The target was the IS66 family insertion sequence element accessory protein TnpB, from Pseudomonadota: MFGPPPGTRVYLACGATDMRKGFDGLAAQVQTVLSQDPYSGAVFCFRGRRGDLLKILVWDGQGLVLVAKRLEKGRFVWPQATGGVVSLTPAMLSMLLEGIDWRMPAWTARPEVVG

The starting design was a 94-residue minibinder: GYEYEYRVPIPGIKGQEITVIIDTPNPGISARAIPIALSLVQKLMREEMVEHLFEKNPNASEKEKAKIIKKVEKKVEKVLKKLQKKMEKDMAKQ

Structure prediction before any mutation:
């Protein structure tokens, strides 16, 4: 069974992120802009201005893992507020990765804005 | 630290890939980075392949859609097994 442990917190960085940033730049953004701990083991998700590029940053206890994917078509559904985070449930994260509008009230989970 | 980069082509979708970059000071086989990366690649790759095949088969029945999903999952599993072996081999060299 792969992936972060159950109960892992998932955060989306609201608004657009400068996707030229590497590990250190994104980690600094988590600390200074999002007021979160980039080394907590939480999953941090970022979207670029065009909306088609996703970067995911995770601290594994010893190093940083960065995964990037660009959509061939469309854009990831993303919160527009600047400078904050939205916490996702695992179900909402799965919907995001599938390109579904995770903000729909089709079931009980709701995004949480922190910031 | 040691930096590892993997550009993982998405089967059946020309020119599409998922990029994984792992930066670790201690690349031993017990590192959590590999399971985390594999899980994220699995989710992203499965979604892209299913969406692509459904777009090519817009009139697929529910039975045909289920067959597509099962086929995608088998292909993704093969890619992940190869990726895992490569990551483990690369990191064991340290």
């Amino acid at each position: 069974m792969f992936g972060p442990p159950p109960g892992t917190r998932v955060y989306l960085a609201c608004g657009a992120t400068d996707m030229r940033k590497g590990f250190d730049g994104l980690a600094a953004q988590v600390q200074t802009v999002l007021s979160q701990d980039p080394y907590s083991g939480a999953v941090f998700c970022f979207r670029g201005r065009r909306g088609d590029l996703l970067k995911i940053l995770v601290w594994d206890g010893q190093g940083l893992v960065l995964v990037a994917k660009r959509l061939e078509k469309g854009r990831f559904v993303w919160p527009q507020a600047t400078g904050g985070v939205v916490s996702l449930t695992p179900a909402m994260l799965s919907m995001l990765l599938e390109g579904i509008d995770w903000r729909m009230p089709a079931w009980t989970a709701r995004p949480e804005v922190v910031g | 630290g040691y930096e590892y980069e993997y550009r993982v082509p998405i089967p059946g979708i020309k020119g599409q890939e998922i990029t994984v970059i792992i930066d670790t000071p201690n690349p031993g086989i017990s590192a959590r980075a590999i399971p985390i990366a594999l899980s994220l690649v699995q989710k992203l790759m499965r979604e892209e392949m299913v969406e692509h095949l459904f777009e090519k088969n817009p009139n697929a029945s529910e039975k045909e859609k289920a067959k597509i999903i099962k086929k995608v999952e088998k292909k993704v599993e093969k890619v992940l097994k190869k990726l895992q072996k490569k990551m483990e081999k690369d990191m064991a060299k340290q």

In the starting model, the binder's second strand paired with a target strand, making backbone hydrogen bonds to target L64, L66 and A68 and passing the helix that carries target F23. The binder's first helix lay across a hydrophobic surface formed by target I56, V58, V65, V67 and L97. Charged target residues, including D60, K69, E72, K73 and E98, ringed the site. All structures and binding effects here were computed rather than measured, with each mutant judged on its modelled interface against the best design so far, the parent sequence.

With the binder replacement D23->R, computed binding went up. Both residues rested against target F23 and kept the backbone hydrogen bond to target L64, but arginine also formed a salt bridge with target D24. The gain probably came from putting a positive charge beside that acid without disturbing the strand pairing. This mutant became the parent sequence.

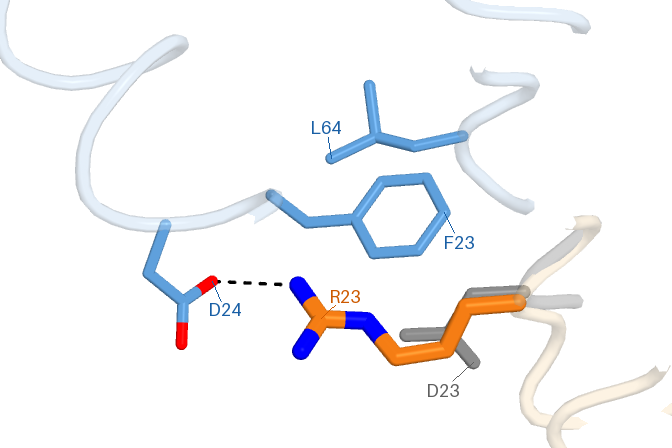
Binder D23->R beside target F23, D24 and L64, with the old side chain in gray, the new one in orange and target residues in blue. Dashes in these pictures mark polar contacts in a single prediction; the description keeps to bonds found in a majority of the models.

E47->G, in the first helix, had a large positive predicted effect. The glutamate had pressed against target E98, acid against acid, whereas glycine hardly reached it. Contacts also appeared elsewhere: binder Q16 hydrogen-bonded to the backbone of target E72, binder K43 met target S94, and binder L44 met target F76. Glycine usually costs a helix some stability, so relief of the repulsion presumably outweighed that cost. G47 was carried forward alongside R23.

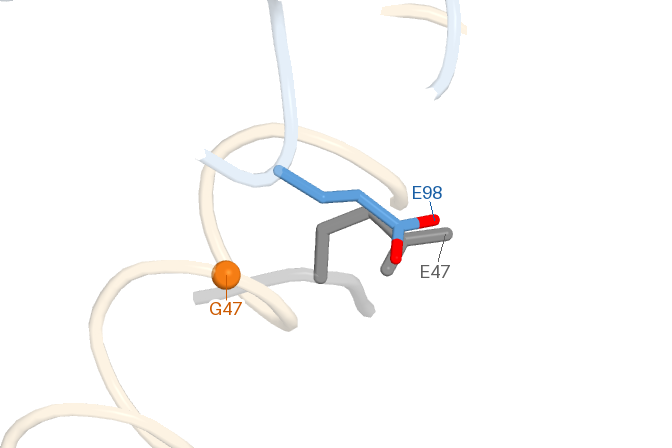
Binder E47->G next to target E98.

The R46->A mutant underperformed in silico. In the parent sequence, this helix arginine formed a salt bridge with target E98, while alanine made no lasting contact. Binder L38 and S39 also came away from target F2, and binder Q16 lost its bond to the target E72 backbone. The bridge may therefore have helped seat the whole helix.

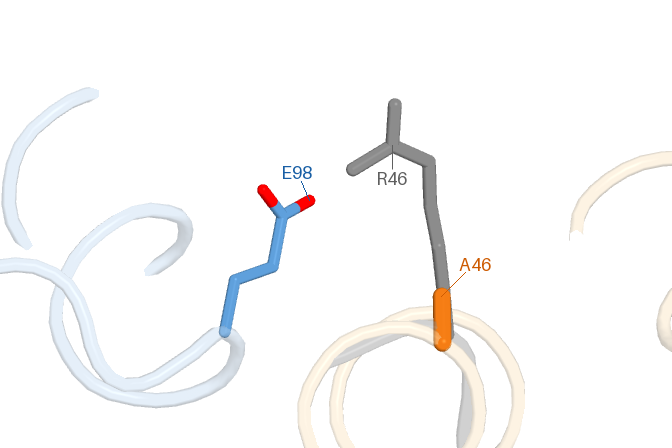
Binder R46->A, shown with target E98.

Computed binding went down sharply with I18->N. The isoleucine, on the binder's pairing strand, had lain against target K69. The mutant could not be placed reliably, so its contacts were unknown. A lysine has a long hydrocarbon stem, and a small polar amide is plausibly a poor substitute for isoleucine against it.

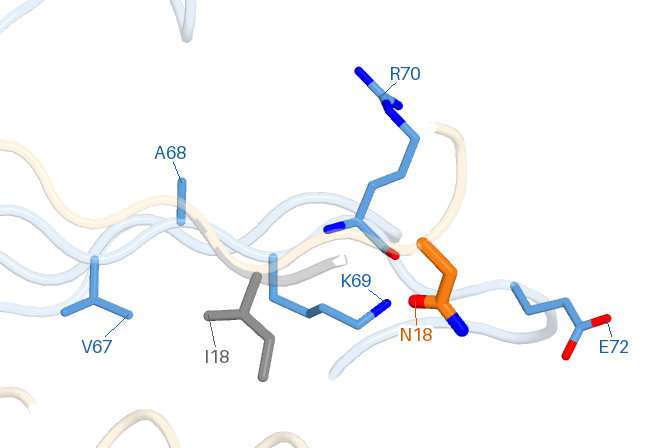
Binder I18->N overlaid on the parent pose, near target V67, A68, K69, R70 and E72.

E48->D made the design far less likely to bind, by the model. From the binder helix, E48 had touched target K69 and L71 and formed a salt bridge with K69, despite lying near acidic target E72. No dependable arrangement emerged for the aspartate mutant. Since the charge was unchanged and the side chain only one methylene shorter, reach seemed the likely problem.

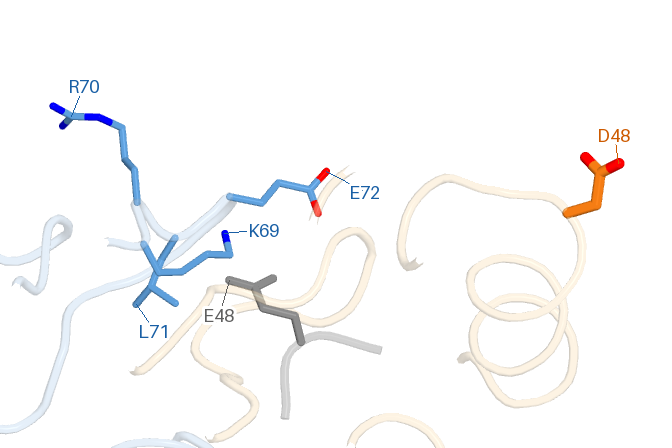
Binder E48->D superimposed on the parent pose, with target K69, R70, L71 and E72.

For the double mutant S30->Y/A33->H, the predicted effect was strongly negative. Binder S30, in a loop, had only grazed target D60 and Q62, and binder A33, early in the helix, had hydrogen-bonded through its backbone to D60. The mutant's position on the target was uncertain. The rings may have crowded this target loop, although the pair could not show which replacement was responsible.

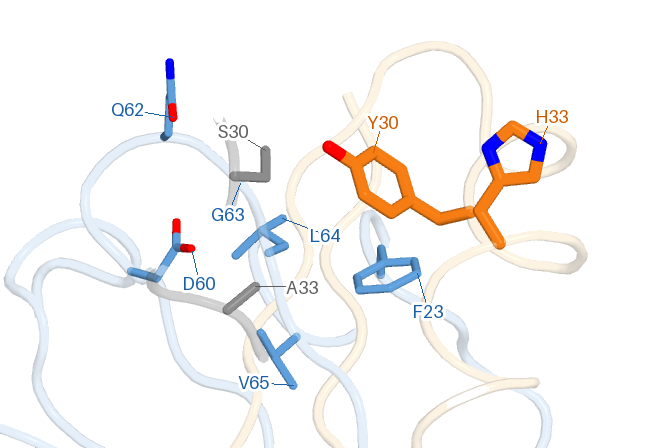
Binder S30->Y/A33->H laid onto the parent pose, around target D60, Q62, G63, L64 and V65.

R46->E underperformed by a wide margin in silico. It put an acid where the binder's arginine had paired with target E98, and the model found no convincing complex. The drop was greater than with alanine, as would be expected if repulsion had been added to the loss of the salt bridge.

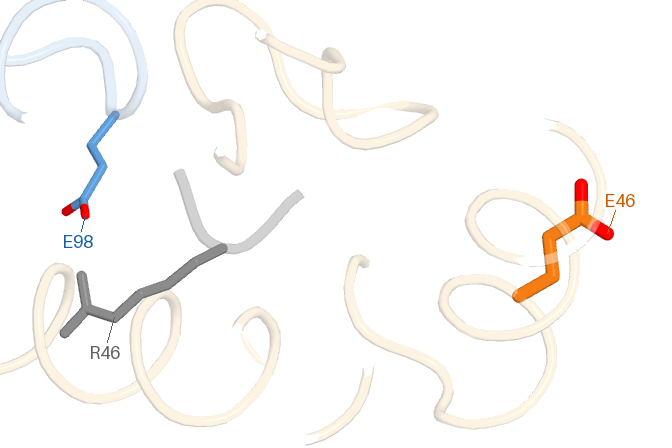
Binder R46->E on the parent pose, opposite target E98.

With I36->F/R46->N, computed binding went down. Binder I36 had leaned on target D60, whereas phenylalanine reached target P4, V43 and V58, and asparagine at 46 only brushed target E98. Binder T24 gained a hydrogen bond to the target Q62 backbone, but binder I22 left target V65 and binder P35 lost its backbone bond to target G3. The missing salt bridge could have accounted for the decline, leaving the phenylalanine's own effect unresolved.

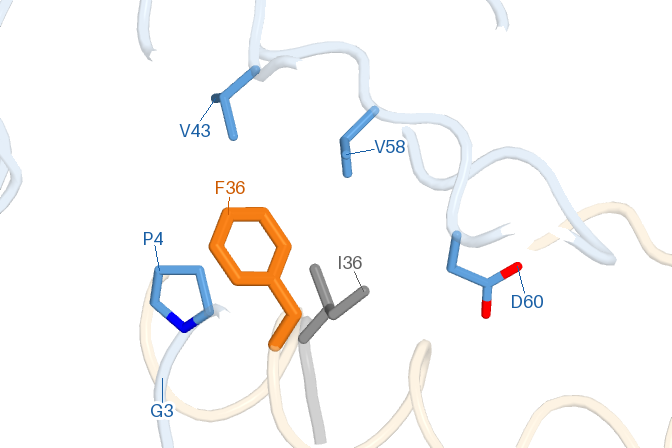
Binder I36->F among target G3, P4, V43, V58 and D60.

The model rated L44->M less likely to bind. Leucine had sat against target K69, F76 and L97. Methionine kept K69 and L97 and added target L54, I56 and V67, but gave up F76. Farther away, the binder lost its backbone bond to target G3, the Q16 bond to the target E72 backbone and the L38 contact with target F2. Touching more residues did not help, perhaps because leucine's branched shape positioned the helix better.

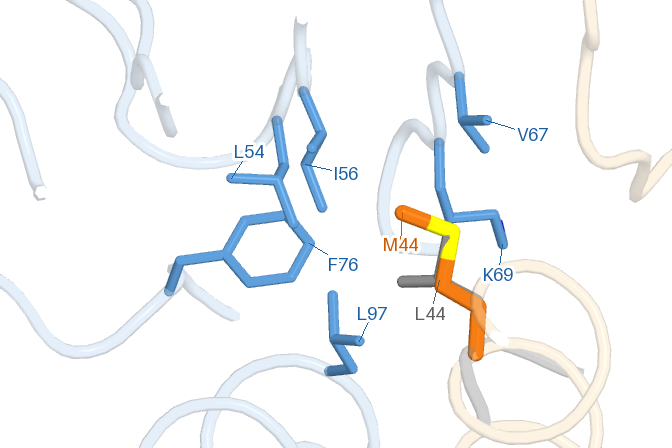
Binder L44->M surrounded by target L54, I56, V67, K69, F76 and L97.

The predicted effect of K43->V was negative. The binder lysine had lain along target S94 and L97 and hydrogen-bonded to the serine, while valine retained only L97. Binder S39 picked up target G3, but binder P35 lost its bond to that glycine and binder L44 parted from target F76. The position appeared to suit a long side chain with a polar tip, and valine is also a poorer helix former.

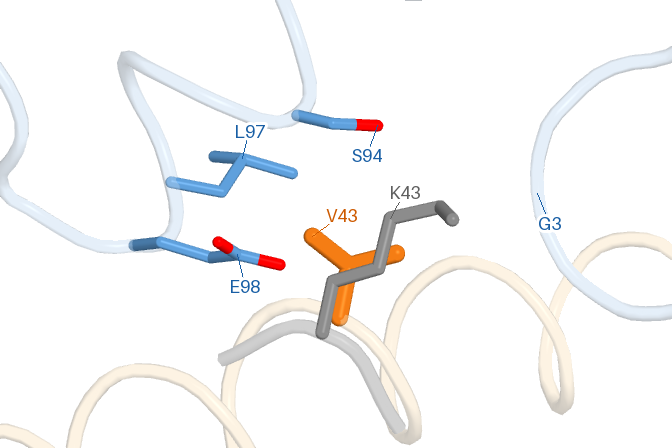
Binder K43->V with target G3, S94, L97 and E98.

A33->Y sent computed binding steeply down. The binder's alanine had contacted target D60 through its backbone, and the tyrosine mutant had no trustworthy placement. A backbone bond does not itself require alanine, so lack of room was the more plausible cause. That reading also fitted the earlier mutant carrying histidine here.

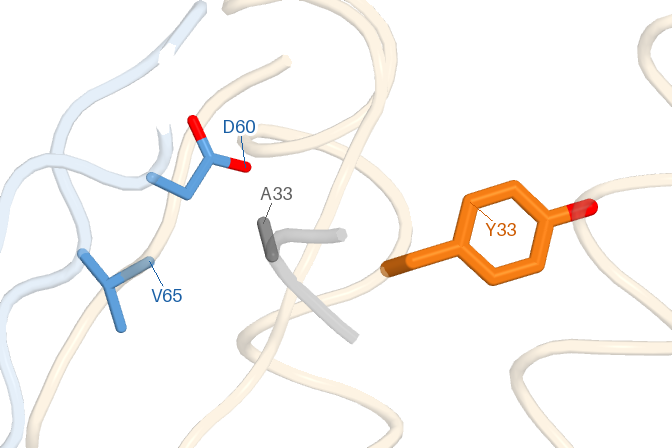
Binder A33->Y overlaid on the parent pose, beside target D60 and V65.

Q16->Y/R46->N was much less likely to bind, by the model. Binder Q16, in a loop, had hydrogen-bonded to target K69 and the backbone of target E72 while resting on E72, and binder R46 had bridged to target E98. The new contacts could not be established. Because the other mutant containing N46 had fallen less, tyrosine may have added damage, but neither replacement was tested alone.

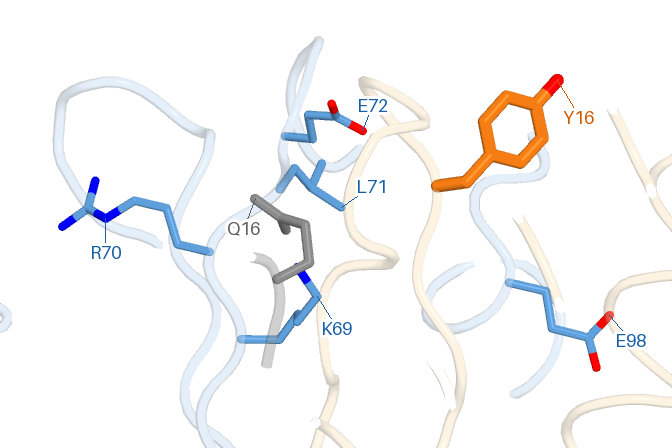
Binder Q16->Y superimposed on the parent pose, near target K69, R70, L71 and E72.

R32->Y/L44->I underperformed the parent sequence in silico. Tyrosine lay against target D60 as arginine had, while isoleucine kept target K69 and L97 but missed F76. Binder Q16 lost its bond to the target E72 backbone, and binder E48 drew away from target L71 and E72. The loss of F76 echoed the methionine mutant and suggested a preference for leucine at 44, though a contribution from Y32 could not be excluded.

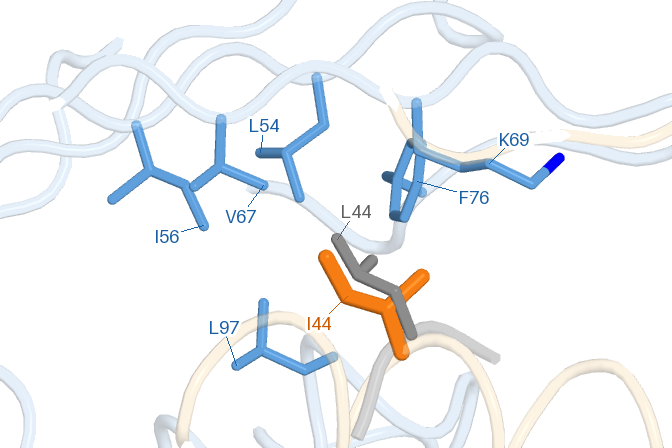
Binder L44->I among target L54, I56, V67, K69, F76 and L97.

I22->F left computed binding about the same. Either side chain on the binder strand covered target V65, and the backbone bond between binder P35 and target G3 was lost without an evident penalty. The site seemed to accept a larger hydrophobic group without rewarding it, and the parent sequence kept isoleucine.

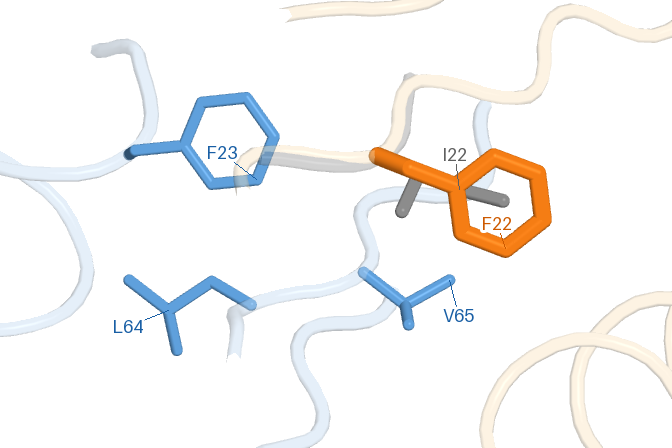
Binder I22->F alongside target F23, L64 and V65.

The predicted effect of E55->D was roughly neutral. The shorter acid on the binder helix no longer nestled against target K73 but still formed the salt bridge with it. Charge apparently sufficed here, in contrast to the same shortening at binder position 48. The replacement was not carried forward.

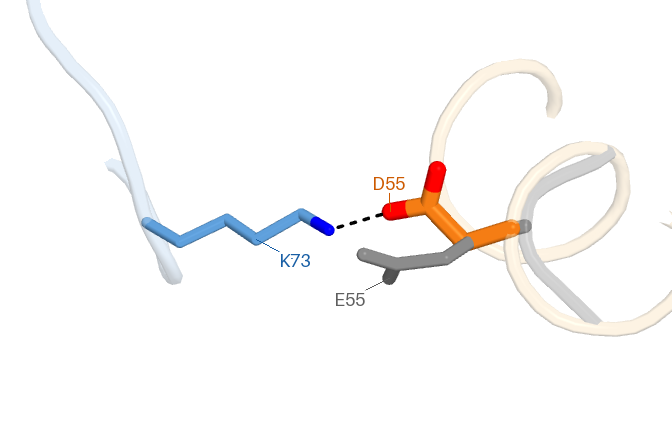
Binder E55->D facing target K73.

L40->M/R46->K performed about level with the parent sequence in silico. Methionine kept leucine's contacts with target I56 and V67 and extended to target V43 and L97, while binder V20 lost touch with V67. Lysine preserved the salt bridge to target E98, consistent with positive charge being what mattered at 46, although opposing effects of the two replacements could have cancelled. Neither was retained.

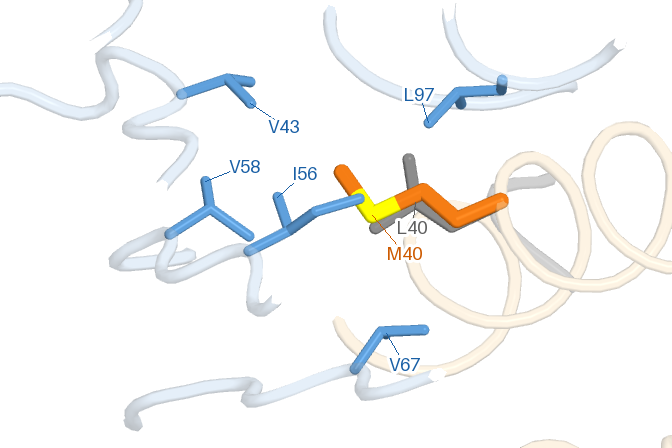
Binder L40->M with target V43, I56, V58, V67 and L97.

T19->V/E51->R outperformed the parent sequence in silico. Valine, which is well suited to strands, kept threonine's backbone hydrogen bond to target A68. Binder E51 had lacked a steady partner, whereas arginine formed a salt bridge with target E72. Binder I13 also met E72 and binder S30 settled against target Q62, while contacts from binder I21, I29 and A33 to target L66, Q62 and D60, respectively, were lost. The new bridge was the most obvious explanation, but the replacements were not separated. Both were kept.

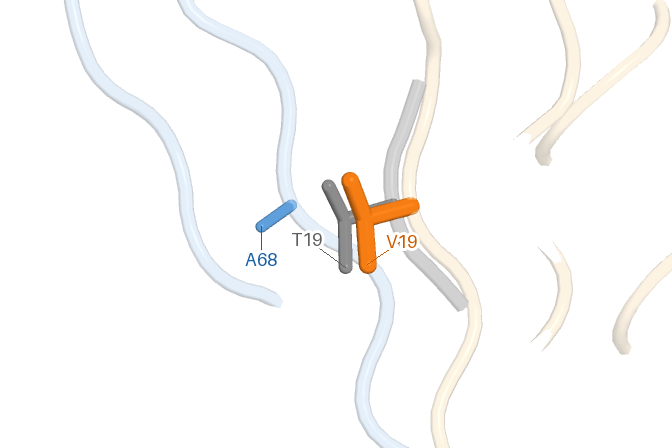
Binder T19->V next to target A68.

The best design overall was therefore D23->R/E47->G/T19->V/E51->R, with a confidently modelled interface and predicted binding far above that of the start: GYEYEYRVPIPGIKGQEIVVIIRTPNPGISARAIPIALSLVQKLMRGEMVRHLFEKNPNASEKEKAKIIKKVEKKVEKVLKKLQKKMEKDMAKQ

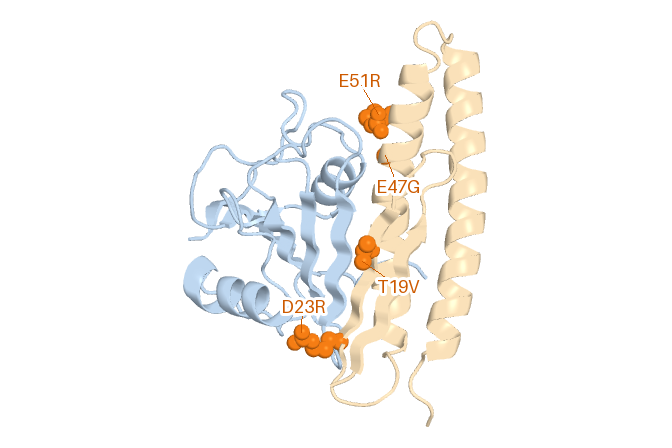
The whole final complex, with the target in pale blue, the binder in pale orange and the side chains that differ from the start as orange spheres.

Taken together, the predictions favored a binder whose strand, at positions 19 to 23, pairs with target L64, L66 and A68, and whose helix covers the adjoining hydrophobic surface. They favored hydrophobic I18 against target K69, leucine at 44 against target F76 and L97, and the long K43 beside target S94. Binder E48 appeared to need its full reach to target K69, probably supported by the hydrogen bonds of binder Q16. Binder positions 22 and 40 seemed to tolerate other hydrophobic residues, and 55 took either acid.

Around the rim, the predictions favored positive binder residues facing the target's acids: arginine at 23 for D24, arginine or probably lysine at 46 for E98, and arginine at 51 for E72, seen only together with V19. On the binder, they argued against acids at 46 or 47, a small polar residue at 18, shortened side chains at 43 or 48, methionine and possibly isoleucine at 44, and bulky rings at 33.